# Side-chain substitutions in a minibinder against flagellar FliJ

The target is the flagellar protein FliJ from Gammaproteobacteria: MKKRSQRLQKIVALAEAEERNLGILTGRSQGLLNEEKTRLGELNAYRQSYAQKAGFSTELSSAHLKDYQRFLARLDQAVRAQQQVVLNCEQSAEMHRRRWMVKRQRVDSLERVQERYHKQEQQDAERAEQRELDDLPNAPEIYSEDP

The starting design is an 83-residue minibinder: MLSPPFSSLPESELRKLVASPAGILSVLAEVLAARRRVASSPEEARRLSSGFSPSRAFWSVFFRVLRLARRFFRRRRRRRRRR

The binder's second and fourth helices lie along a helical face of FliJ. There, the target's Y46, Y50, Y68 and F71 offer aromatic surfaces, flanked by charged residues such as E35, R39, E59 and R74. All structures and binding effects described here are computed, and however plausible, they remain unmeasured.

Each trial modifies the baseline, the best design up to that point. Substitutions always refer to the binder.

## Trial 1

L66Y/R70Q/R80M alters three positions in helix 4. L66 lies against target Y46, F71 and L75, R70 rests on target Y50, and R80 forms a salt bridge with target E59. Predicted binding is far weaker, and the starting design remains the baseline. No reliable complex emerges. Tyrosine may crowd the leucine's site and methionine cannot form the salt bridge, but the effects are not separable.

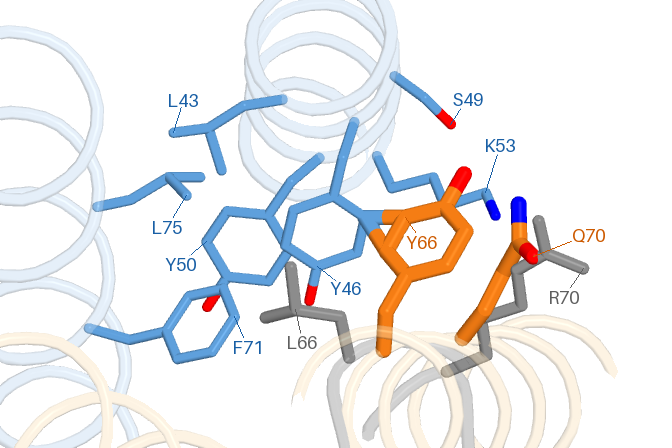
L66Y and R70Q near target Y46, Y50, F71 and L75, with old side chains gray, new ones orange and target residues blue. Dashes in these pictures mark polar contacts in a single prediction; the description keeps to bonds found in a majority of the models.

## Trial 2

R35A/F73A shortens two side chains. R35, in helix 2, hydrogen-bonds to target Q82, while F73, in helix 4, sits among target Y50, D67, Y68 and F71. The pair is predicted to impair binding severely and is discarded. The binder's placement becomes uncertain, perhaps because alanine leaves the aromatic site largely empty.

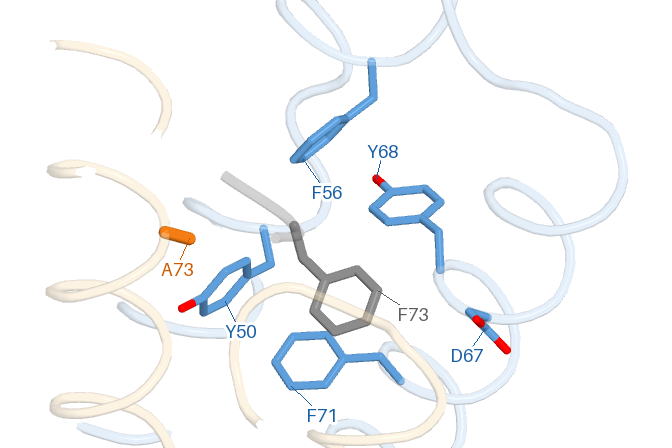
F73A beside target Y50, D67, Y68 and F71.

## Trial 3

R35L/R46L replaces the arginine bonded to target Q82 and one in helix 3 that has no lasting target contact. Predicted affinity rises, making this the baseline. L35 finds no stable partner, but L46 lies against target L25, R28 and S29. Leucine plausibly suits that patch by covering nonpolar surface without bringing a positive charge near target R28. The lost hydrogen bond appears expendable.

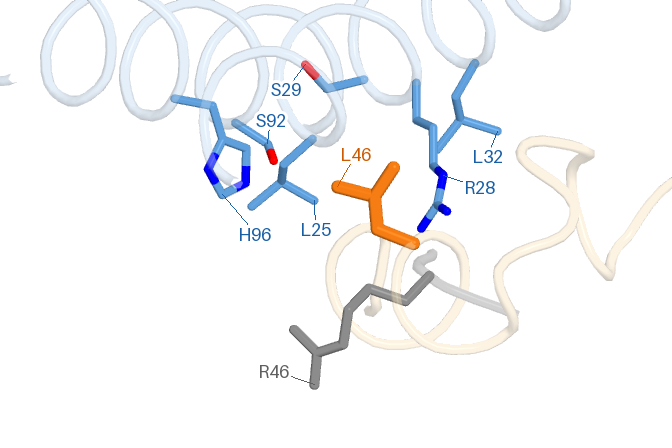
R46L with target L25, R28, S29 and L32.

## Trial 4

P21A/L25F changes helix 2, where P21 touches target D67 and L25 touches target D67, R70 and F71. The variant underperforms badly in silico and is dropped. With no dependable model of the complex, the cause is open: the ring may be too bulky, or proline may help shape the helix.

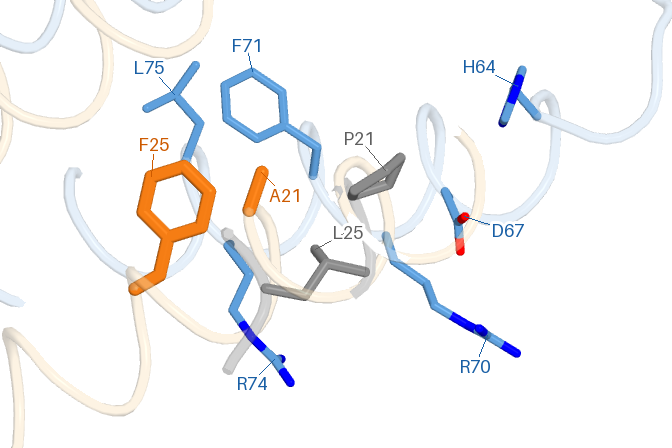
P21A and L25F near target D67, R70, F71 and R74.

## Trial 5

G51S/F73L combines a change at a loop glycine, which grazes target R28 and L32, with one at the ring contacting target Y50, D67, Y68 and F71. Predicted affinity falls sharply, so the baseline stands. The complex is poorly defined. Leucine may lack the flat shape this site needs, although serine could also strain the loop.

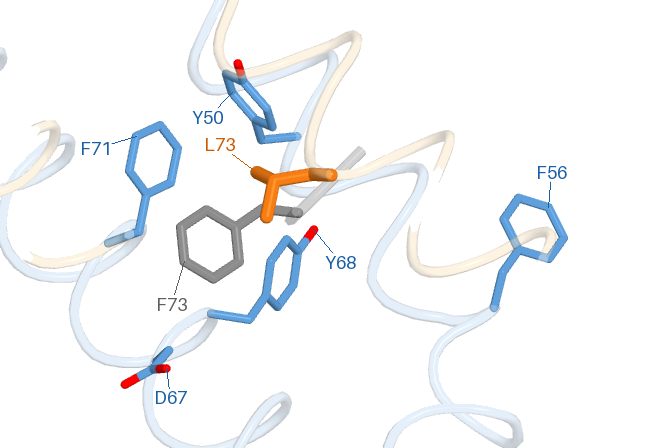
F73L among target Y50, F56, Y68 and F71.

## Trial 6

S53R/R76S replaces a loop serine that just reaches target L32 and E36, and a helix 4 arginine with no persistent contact. This design is predicted to bind more tightly and becomes the baseline. R53 lies along target L32 and forms a salt bridge with target E36, while S76 meets target H64. Arginine's long stem and charged tip seem well matched to neighbouring nonpolar and acidic residues. Elsewhere, binder L46 gains target S92, and binder F73 and R74 leave target Y50.

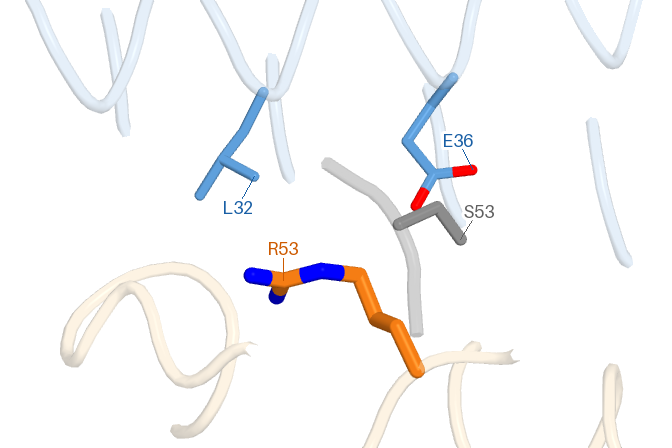
S53R beside target L32 and E36.

## Trial 7

F63Y/F73M modifies two rings in helix 4. F63 rests on target E42, L43 and Y46, and F73 now touches target F56, D67, Y68 and F71. Predicted binding is much weaker, and neither change is kept. No convincing arrangement is found. Flexible methionine may fill the site poorly, or the added hydroxyl at 63 may be hard to bury.

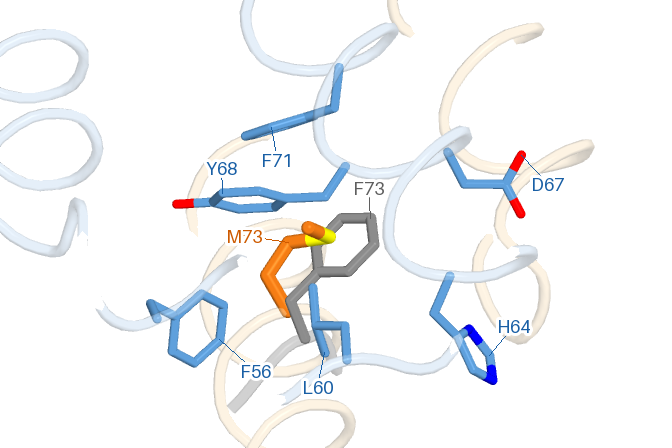
F73M near target F56, D67, Y68 and F71.

## Trial 8

F72R/R77H acts further along helix 4. F72 touches target H64, while R77 lies on target F56 and pairs with target E59. The variant underperforms in silico, leaving the baseline in place. R72 has no sustained contact, and H77 keeps F56 but loses the salt bridge, probably because histidine is shorter and mostly uncharged. Either loss could matter.

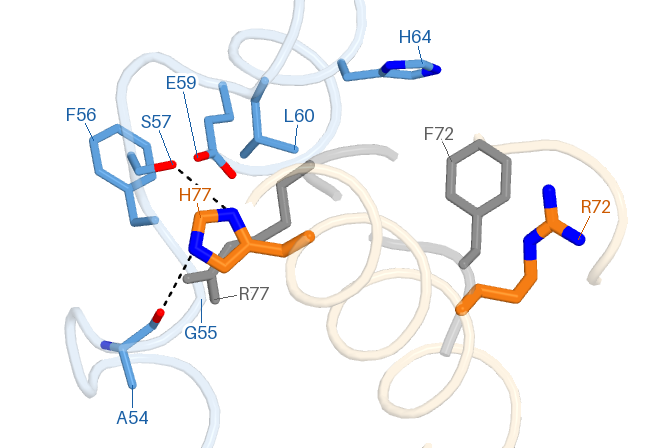
F72R and R77H with target F56, E59 and H64.

## Trial 9

L48Y/W59F changes a loop leucine lying on target L25, R28, S29 and L32, and a helix 4 tryptophan touching target R39 and Q82. Predicted affinity is essentially unchanged, and the baseline is retained. Y48 disengages and F59 keeps only R39, while binder F73 regains target Y50. The contacts do not readily explain why these losses cost so little.

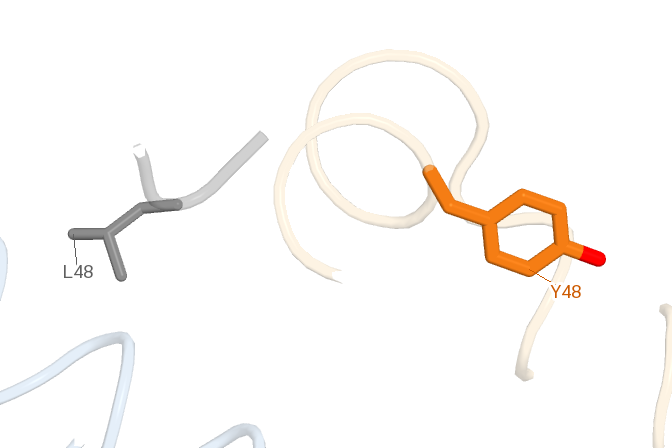
L48Y, with no target residue close enough to be drawn.

## Trial 10

L35Q/A45G/R81W spans three helices. L35 now touches target A78, A45 brushes target N88 and C89, and R81 has no regular partner. The combination is predicted to impair binding and is set aside. Q35 hydrogen-bonds to target Q82 and the backbone of target A78, and binder E43 bonds to target S92 and H96, but G45 and W81 make no lasting contact. Binder L46 and L48 both lose packing. Glycine may loosen helix 3, and the new hydrogen bonds apparently do not compensate.

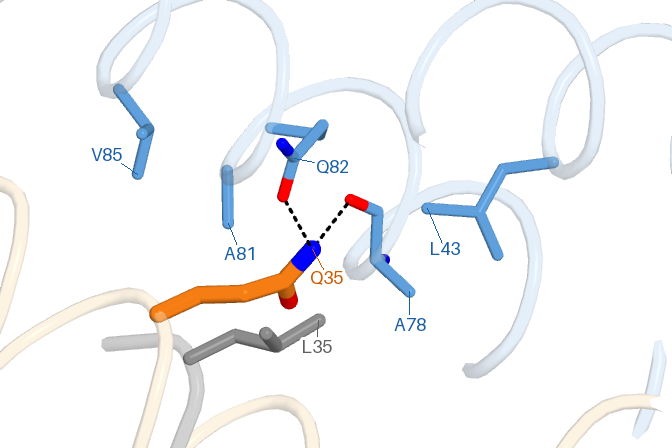
L35Q near target A78, A81 and Q82.

## Trial 11

A45L/R81H enlarges the alanine beside target N88 and C89 and replaces the unengaged arginine near the binder's end. Predicted affinity drops steeply, and the baseline holds. The complex cannot be modelled reliably. Leucine may not fit at 45, though a contribution from position 81 cannot be excluded.

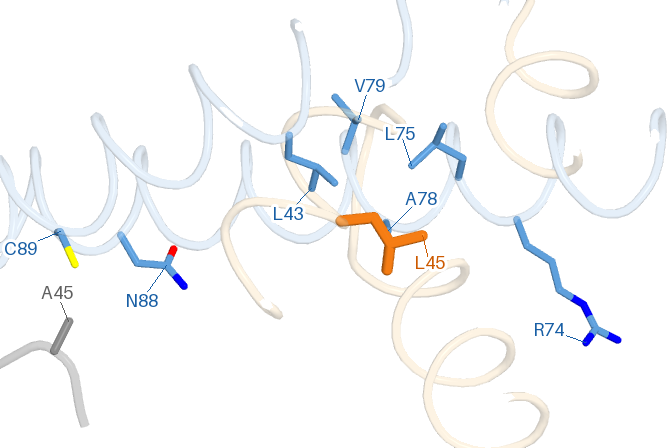
A45L with target residues including N88 and C89.

## Trial 12

R67S/F73Y replaces R67, which both rests on and hydrogen-bonds to target Y46, and adds a hydroxyl to the ring among target F56, D67, Y68 and F71. The variant is predicted to bind far more weakly and is not retained. Its placement is unresolved. Serine is probably too short to reach Y46, and the site at 73 may not accommodate a polar tip.

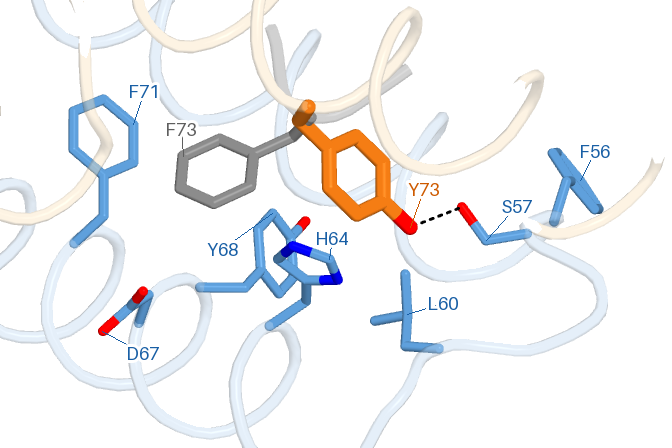
F73Y beside target F56, D67, Y68 and F71.

## Trial 13

L25Q/F72Q introduces two amides. L25 now lies against target R70, F71 and R74, and F72 against target H64. The pair is predicted to impair binding greatly, so the baseline continues. Q25 keeps R70 and hydrogen-bonds to R74 but loses F71. Q72 disengages, and binder R53 loses its salt bridge to target E36. A neutral hydrogen bond may be too little return for these losses.

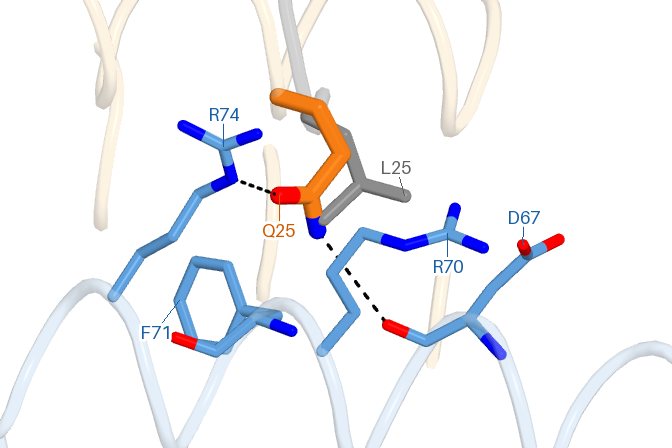
L25Q near target R70, F71 and R74.

## Trial 14

L32S/R36N alters helix 2, where L32 rests on target Q77 and R36 skims target Q77 and A81. Predicted binding stays about level, and the changes are not adopted. Both new residues make only glancing contact. Binder F73 and R74 regain target Y50, while binder R53 loses its salt bridge. These shifts may cancel, or the two positions may contribute little.

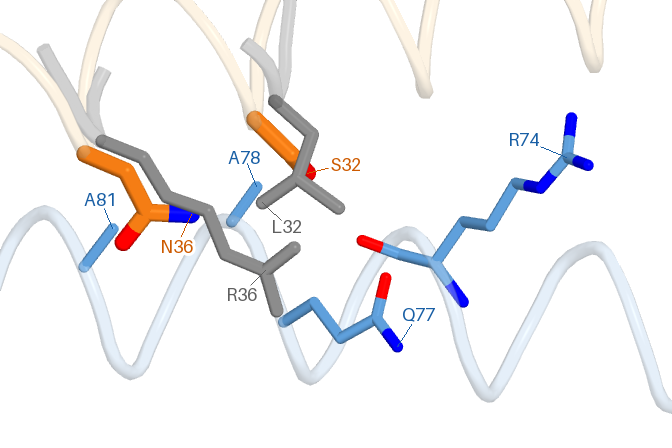
L32S and R36N facing target R74, Q77, A78 and A81.

## Trial 15

L28F/R53Q/R67Q changes three interface residues. L28, in helix 2, lies on target F71 and R74, R53 engages target L32 and E36, and R67 bonds to target Y46. Predicted affinity falls a long way, and the baseline is kept. No trustworthy complex results. Crowding at 28 or the loss of either arginine could be responsible.

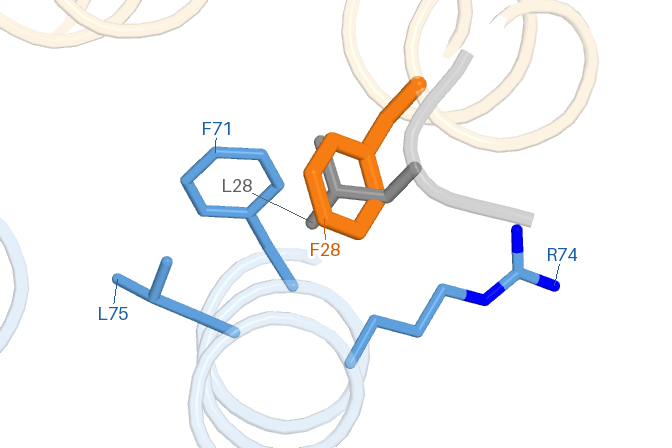
L28F beside target F71, R74 and L75.

## Trial 16

L25D/L32V/R71A replaces the leucine against target R70, F71 and R74, the leucine on target Q77, and a helix 4 arginine without a stable partner. The variant outperforms the baseline in silico and replaces it. D25 keeps R70 and forms a salt bridge with R74. V32 touches target Q77 and A78, A71 remains unengaged, and binder R53 adds a salt bridge to target E35. Since Q25 also gives up F71, aspartate's charge may be what makes the exchange worthwhile, though the accompanying substitutions differ.

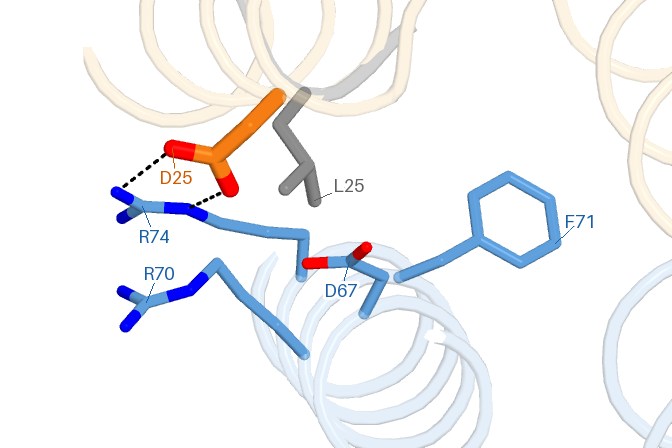
L25D with target D67, R70, F71 and R74.

## The final design

The best design overall carries L25D/L32V/R35L/R46L/S53R/R71A/R76S, from trials 3, 6 and 16. Its interface is modelled with confidence, and its predicted binding is far stronger than that of the starting design.

Its sequence is: MLSPPFSSLPESELRKLVASPAGIDSVLAEVVAALRRVASSPEEALRLSSGFRPSRAFWSVFFRVLRLARAFFRRSRRRRRRR

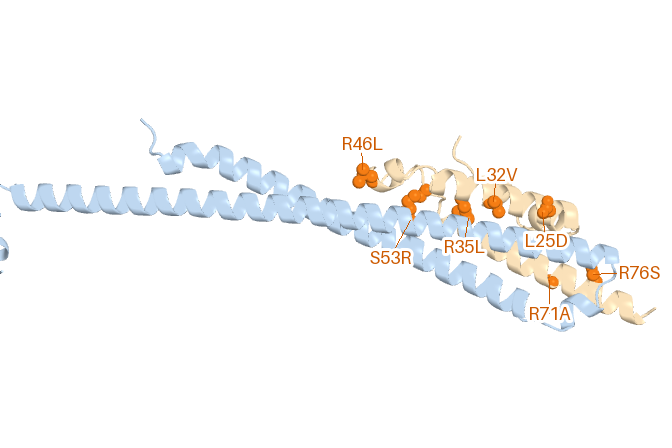
The final complex, with the target pale blue, the binder pale orange and side chains that differ from the start as orange spheres.

## What FliJ wants from a binder

No substitution is tested alone, so these preferences are inferences. The predictions favor a nonpolar core, with binder L28, F62, F63, L66 and F73 covering target L43, Y46, F56, Y68, F71 and L75. Phenylalanine at 73 has the most consistent support, since every variant carrying alanine, leucine, methionine or tyrosine there is predicted to bind far more weakly.

Around this core, the predictions favor complementary charges: binder D25 against target R74, binder R53 against target E35 and E36, and binder R77 against target E59. They also favor keeping binder R67 on target Y46 and binder F72 on target H64. In helix 3, they support alanine at 45 and leucine at 46, which in the final model lies on target S92, M95 and H96.

The changes to avoid appear to be larger side chains at binder positions 25, 28, 45 and 66, and polar groups gained at the cost of packing without a charge partner. Binder positions 32, 36, 48 and 59 seem more tolerant.